Interviewer: What is the target, and where does the binder sit?

Designer: It is inorganic pyrophosphatase from Pseudomonas aeruginosa. The minibinder lays two helices across a site made of helical surface and neighboring loops. Every structure and binding effect here is a computed prediction, not a measurement.

Interviewer: The target sequence is: MSYSKIPAGKDLPNDIYVAIEIPANHAPIKYEIDKDTDCLFVDRFMATPMFYPANYGFIPNTLADDGDPLDVLVVTPYPVAPGSVIRARPVGVLHMTDEAGGDAKLIAVPHDKLSVLYKDVKEYTDLPALLLEQIKHFFENYKDLEKGKWVKVEGWGNADAARAEITKAVAAFQK

The starting binder, our first template, is: SKAAFLRRFLAYLRGMMREAREKARSSGSPFDALQYAAIYRNARNNYRYYRDYLREYLREEREAAR

Predicted structure:
């Protein structure tokens, strides 16, 4: 299997493919897909592992400002297997700053072709407010037990802002 | 302090579990019920982990102070 052969999406920036590294509600192992082997590696047992509130992964063939592929949380009712690729639709973005600089995490739902369950979610605000609170709290706190590490959540961007991040990251990868 | 952070986090998680359970029960939508169940499970798993973590941390602090 090669993640570099997976397109960023079928109809960019309206849909994306997300390679899932960490399933929703998965304890306390940082998985990472290795760029050289395309295998899912155990990167580390985290010193302060919080369970991720949604499936966490990246869009193949994208380049974010930090030199890594663009990160995405994909909201599903049940966790999906790590290493899987899910077709998703962006609905928002969470902006933050940490000790290494600015960062953004896309929020997406399964594409309507995959499941009609999320068909009425067009914007992150169509998701339950309690889920948004849980996601925000997660990023604000997940590094707090690590010395010298911190996160400040800057705020939410809408689906148009998320699509703009995708367009930028796809273009940056091709240069 | 680490203990203070963990106690605040555990209190947050108890509140999150309570609210998610209440909203799931009062929901008229299968979609909402599924979302609140997932929110609840996440908060519960974090709570169980960090309650055990805090207990072990406090035990180790007592041992180190002897």
């Amino acid at each position: 299997m090669s993640y570099s052969k997976i397109p960023a999406g079928k109809d960019l920036p309206n849909d994306i493919y997300v390679a899932i590294e960490i399933p929703a509600n998965h304890a306390p192992i940082k998985y990472e897909i290795d760029k050289d082997t395309d295998c899912l590696f155990v990167d580390r047992f985290m010193a302060t592992p919080m369970f991720y509130p949604a499936n966490y992964g990246f869009i193949p063939n994208t380049l974010a400002d930090d030199g890594d592929p663009l990160d995405v949380l994909v909201v599903t009712p049940y966790p999906v297997a790590p290493g899987s690729v899910i077709r998703a639709r962006p609905v928002g973005v969470l902006h933050m700053t940490d000790e290494a600089g600015g960062d953004a995490k896309l929020i997406a739902v399964p594409h309507d072709k995959l499941s009609v369950l999320y068909k009425d979610v067009k914007e992150y605000t169509d998701l339950p407010a309690l889920l948004l609170e849980q996601i925000k709290h997660f990023f604000e706190n997940y590094k707090d037990l690590e010395k010298g590490k911190w996160v400040k959540v800057e705020g939410w961007g809408n689906a148009d802002a998320a699509r703009a991040e995708i367009t930028k990251a796809v273009a940056a990868f091709q240069k | 302090s680490k203990a203070a952070f963990l106690r605040r986090f555990l209190a947050y998680l108890r509140g999150m579990m309570r609210e998610a359970r209440e909203k799931a029960r009062s929901s008229g939508s299968p979609f909402d019920a599924l979302q609140y169940a997932a929110i609840y499970r996440n908060a519960r798993n974090n709570y169980r982990y960090y309650r055990d973590y805090l207990r072990e941390y406090l035990r180790e602090e007592r041992e180190a102070a002897r």

What does the candidate Y12F/L34I do?

Designer: Binder Y12 rests on target H137, and L34 on target Y78. The predicted effect is positive, so this becomes the template. F12 keeps H137 and adds target E133, while I34 shifts to target P77 and L117. Branched isoleucine may suit that nonpolar patch, but either substitution could be responsible.

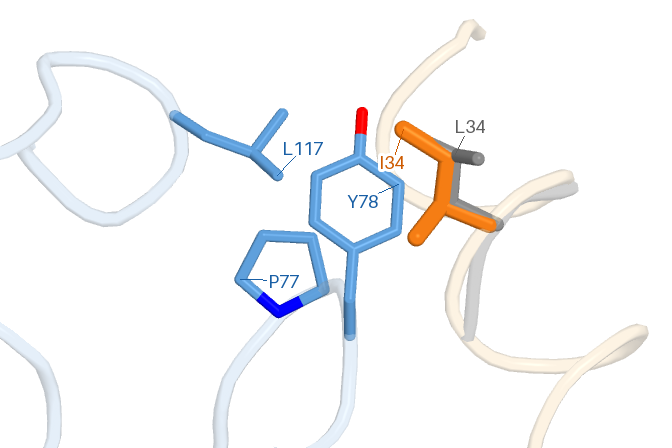
L34I beside target P77, Y78 and L117, with the old side chain gray, the new one orange and target residues blue. In every panel, a dashed line is a polar contact in that particular model; the text follows the consensus of the predictions, so the two can differ.

Interviewer: How about I39S/N46G?

Designer: Binder I39 touches target L130, L131 and Q134, and N46 hydrogen-bonds to the backbone of target F51. This ranks far worse, with no reliable placement for the binder. Losing both a hydrophobic side chain and a polar anchor probably costs too much, and glycine may also loosen the helix.

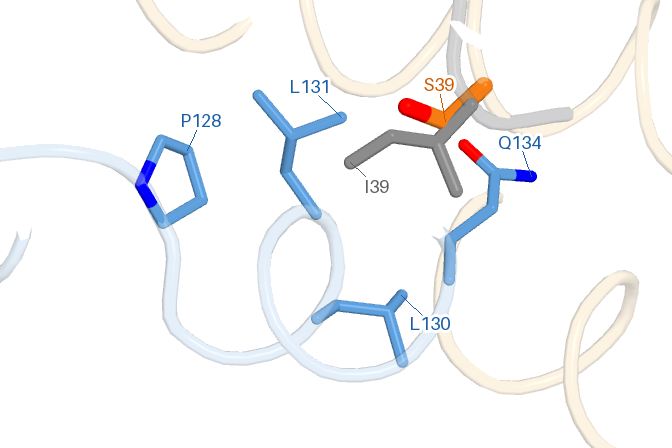
I39S laid onto the template's pose, near target P128, L130, L131 and Q134.

Interviewer: And M16I?

Designer: Binder M16 lies across target L130, E133 and Q134. The modelled interaction gets much weaker. I16 keeps L130 and Q134 but loses E133, suggesting that a long, flexible side chain fits better than a short, branched one.

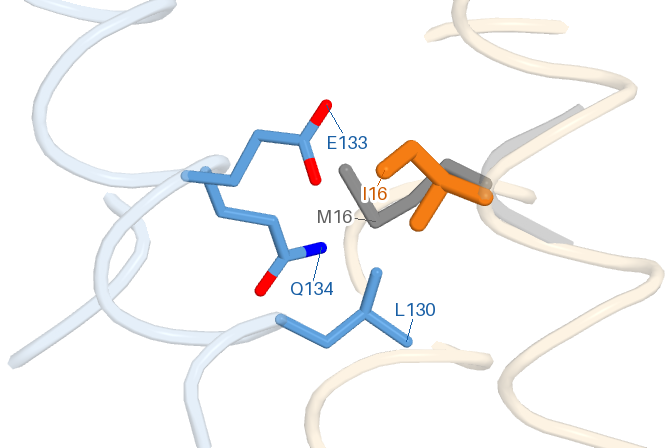
M16I with target L130, E133 and Q134.

Interviewer: What happens with Y50F?

Designer: Binder Y50 only grazes target P49 and L145. The candidate is a better predicted binder and becomes the template. F50 settles against P49, and binder F5 picks up target T48. Dropping the hydroxyl may let the ring sit closer to this nonpolar loop surface.

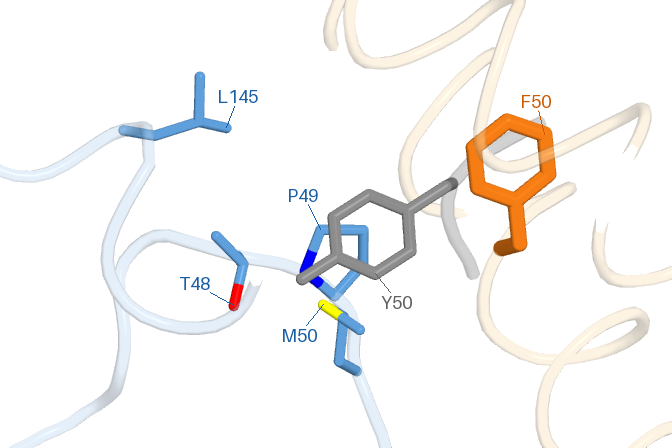
Y50F with target T48, P49, M50 and L145.

Interviewer: What about M16I/N45L?

Designer: Here binder M16 touches target L130 and Q134, and N45 touches target N25 and F51. The pair is computed to be unfavorable. I16 retains only L130, while L45 keeps both neighbors. Shortening residue 16 plausibly hurts again, though leucine's share is unclear.

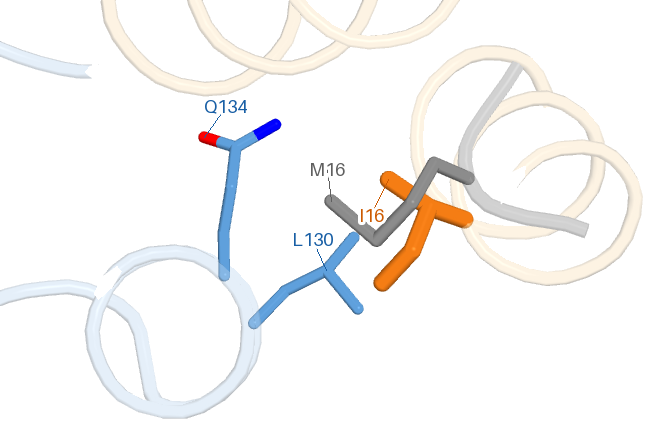
M16I with target L130 and Q134.

Interviewer: How does F12L/Y53F fare?

Designer: Binder F12 leans on target H137, while Y53 touches target P49 and hydrogen-bonds to the backbone of target A47. The predicted effect is strongly negative. L12 still meets H137, but F53 trades its partners for target L145. The lost hydroxyl bond could matter, as could the lost ring at 12.

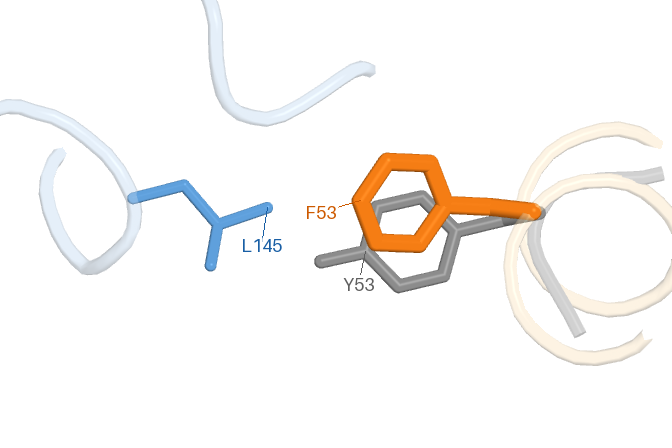
Y53F near target L145, with the old binder laid onto the new pose.

Interviewer: And I39V?

Designer: Binder I39 nestles against target L130 and L131. This candidate ranks worse. V39 keeps both and also meets target Q134, with a backbone hydrogen bond, so the contacts don't explain the decline. Valine may simply fill the space less well.

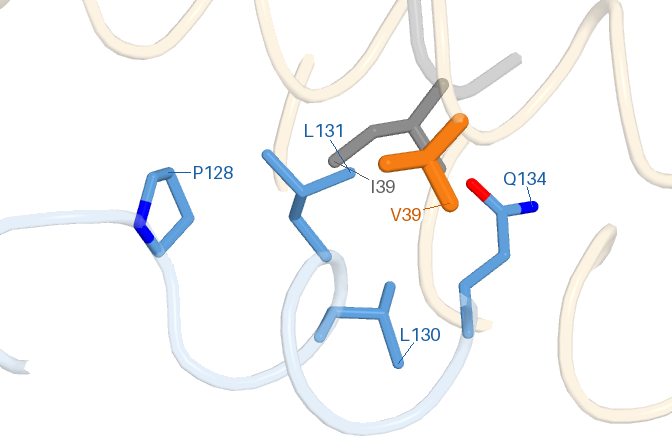
I39V with target P128, L130, L131 and Q134.

Interviewer: What does N42Y/N46M do?

Designer: Binder N42 touches target N25 and hydrogen-bonds to target Q134 and the Y52 backbone. Binder N46 bonds to the backbone of target P49 and F51. The result is a far poorer predicted binder, with no dependable pose. These bulkier side chains probably cannot reproduce the amides' hydrogen bonds.

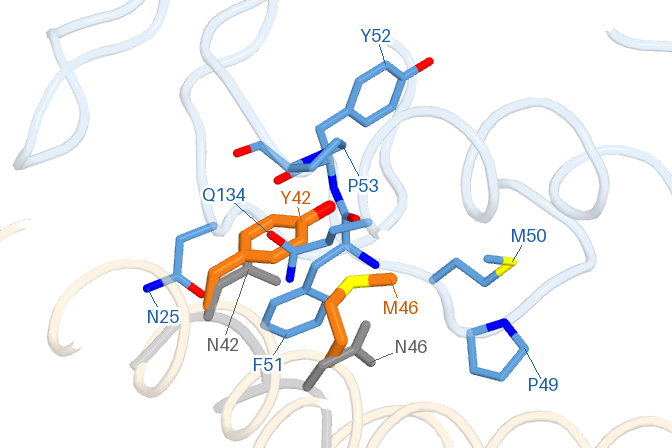
N42Y/N46M laid onto the template's pose, near target N25, P49, M50, F51, Y52, P53 and Q134.

Interviewer: How about F9E/P30R?

Designer: Binder F9 contacts target P49, M50 and H137, while P30 has no lasting partner. The modelled interaction gets stronger, making this the template. E9 gives up P49 and M50 but hydrogen-bonds to H137, and R30 still makes no regular contact. The new bond may help, or replacing proline may alter the helix; the two aren't separated.

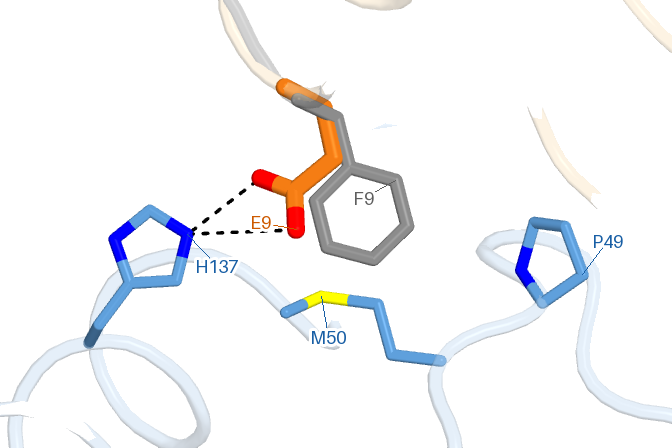
F9E with target P49, M50 and H137.

Interviewer: What comes of I39E/R41Y?

Designer: Binder I39 touches target L130, L131 and Q134, and R41 just brushes target N25 and P77. This is computed to be highly unfavorable. E39 holds only L131, and Y41 finds no stable partner. A charge beside the leucines is a likely cost, though tyrosine may contribute.

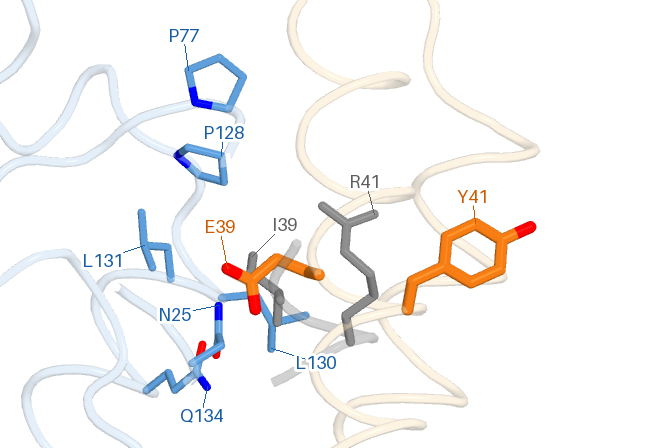
I39E/R41Y with target N25, P77, P128, L130, L131 and Q134.

Interviewer: And F31T/N42Q?

Designer: Binder F31 covers target L117, Y118 and V121. Binder N42 hydrogen-bonds to target N25, Q134 and the backbone of F51 and Y52. The candidate ranks much worse. T31 reaches only L117, and of those four bonds Q42 keeps only the one to Y52. Threonine seems too small and glutamine too long, but either could dominate.

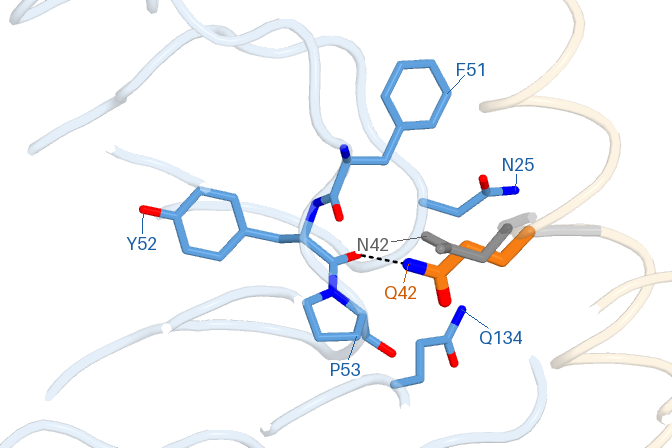
N42Q with target N25, F51, Y52, P53 and Q134.

Interviewer: What about Y49F?

Designer: Binder Y49 lies against target P49 and F51. The predicted effect is about neutral, and the template stays. F49 keeps both contacts and adds target P28, so the ring appears to matter more than the hydroxyl.

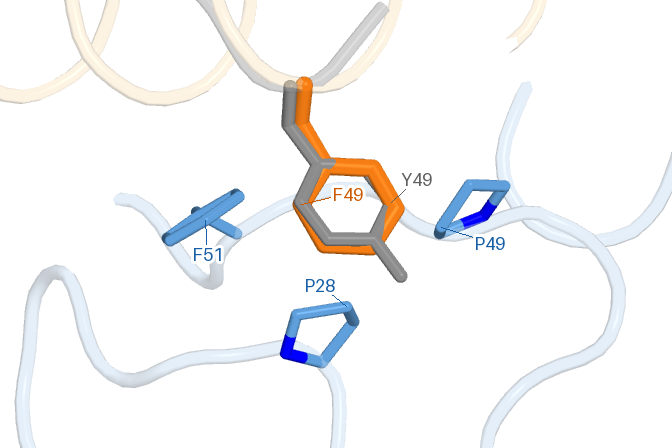
Y49F with target P28, P49 and F51.

Interviewer: How does F31W/Q35F do?

Designer: Binder F31 spans target L117, Y118 and V121, and Q35 touches target P128. The modelled interaction gets weaker. W31 retains only L117, while F35 leaves P128 for target T76, P77 and Y118. Two enlarged side chains a helical turn apart may compete for room.

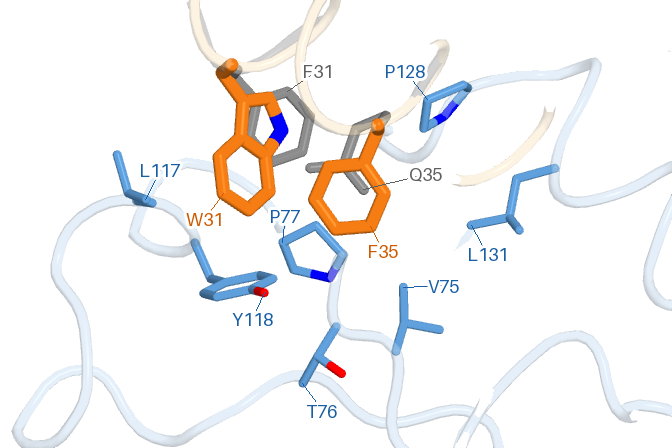
F31W/Q35F with target V75, T76, P77, L117, Y118, P128 and L131.

Interviewer: What does N42Y/N46M do on the current template?

Designer: Binder N42 has its four hydrogen-bond partners, and N46 bonds to the backbone of target F51. The candidate is a poorer predicted binder, though this time it has a pose. Y42 touches target N25, F51, P53 and Q134 but bonds only to the F51 backbone. M46 lies on target M50 and F51 without a hydrogen bond. Added bulk apparently cannot make up for the lost bonds.

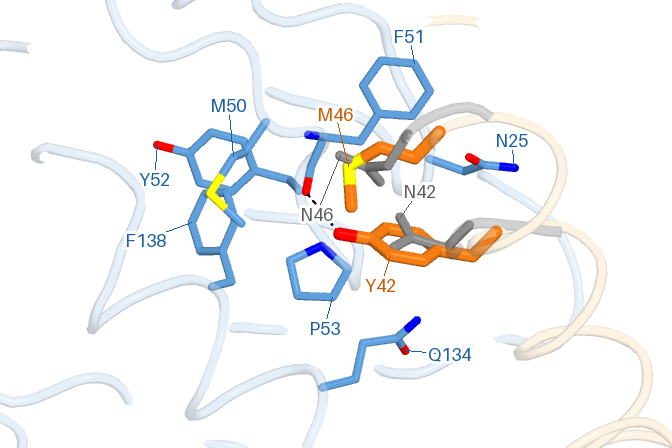
N42Y/N46M with target N25, M50, F51, Y52, P53, Q134 and F138.

Interviewer: And N42E/N45V?

Designer: Binder N42 anchors the same network, while N45 hydrogen-bonds to target N25 and touches F51. The predicted effect is negative. E42 merely touches N25, and V45 only F51. Neither side chain can donate a hydrogen bond as asparagine does, which may explain the loss.

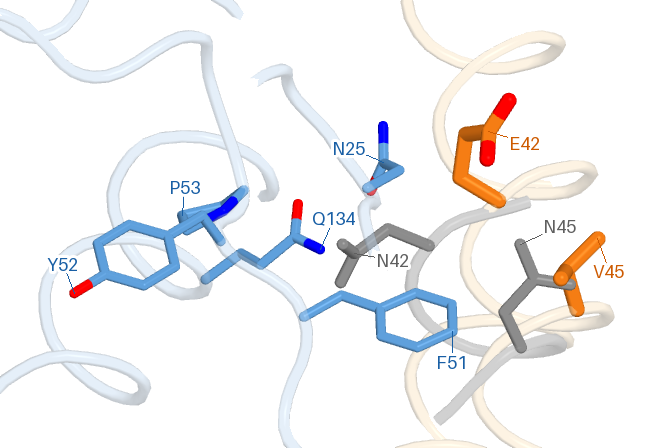
N42E/N45V with target N25, F51, Y52, P53 and Q134.

Interviewer: Which design comes out best overall?

Designer: The template carrying F9E/Y12F/P30R/L34I/Y50F. It ranks far better than the start, and its predicted interface is confident.

Its sequence is: SKAAFLRRELAFLRGMMREAREKARSSGSRFDAIQYAAIYRNARNNYRYFRDYLREYLREEREAAR

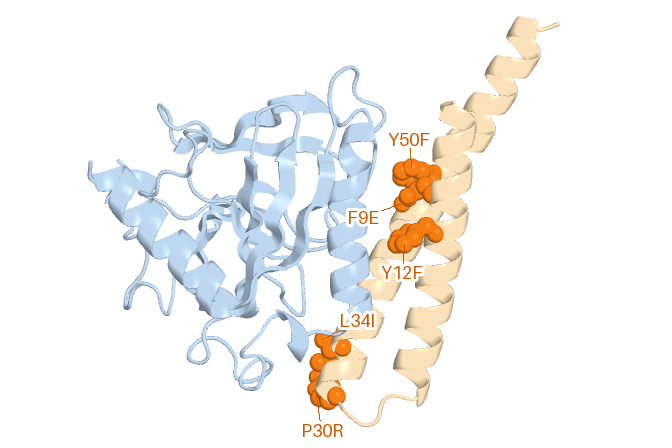
The final complex, with the target pale blue, the binder pale orange and side chains that differ from the start as orange spheres.

Interviewer: So what does this target want from a binder?

Designer: The predictions favor a polar center flanked by well-fitted nonpolar side chains. At the center, binder N42, N45 and N46 hydrogen-bond to target N25, Q134 and the F51–Y52 backbone. Every candidate replacing one ranks worse, although each carries a second substitution.

Single substitutions support methionine at binder 16 and isoleucine at 39, both against target L130, and phenylalanine at 50 against target P49. Either tyrosine or phenylalanine serves at 49. Paired substitutions point less firmly to binder F31 and I34 by target L117, E9 and F12 by target H137, and keeping Y53.

The predictions argue against shortening binder 16 or 39, putting a charge at 39, resizing 31, or trading the central asparagines for bulk.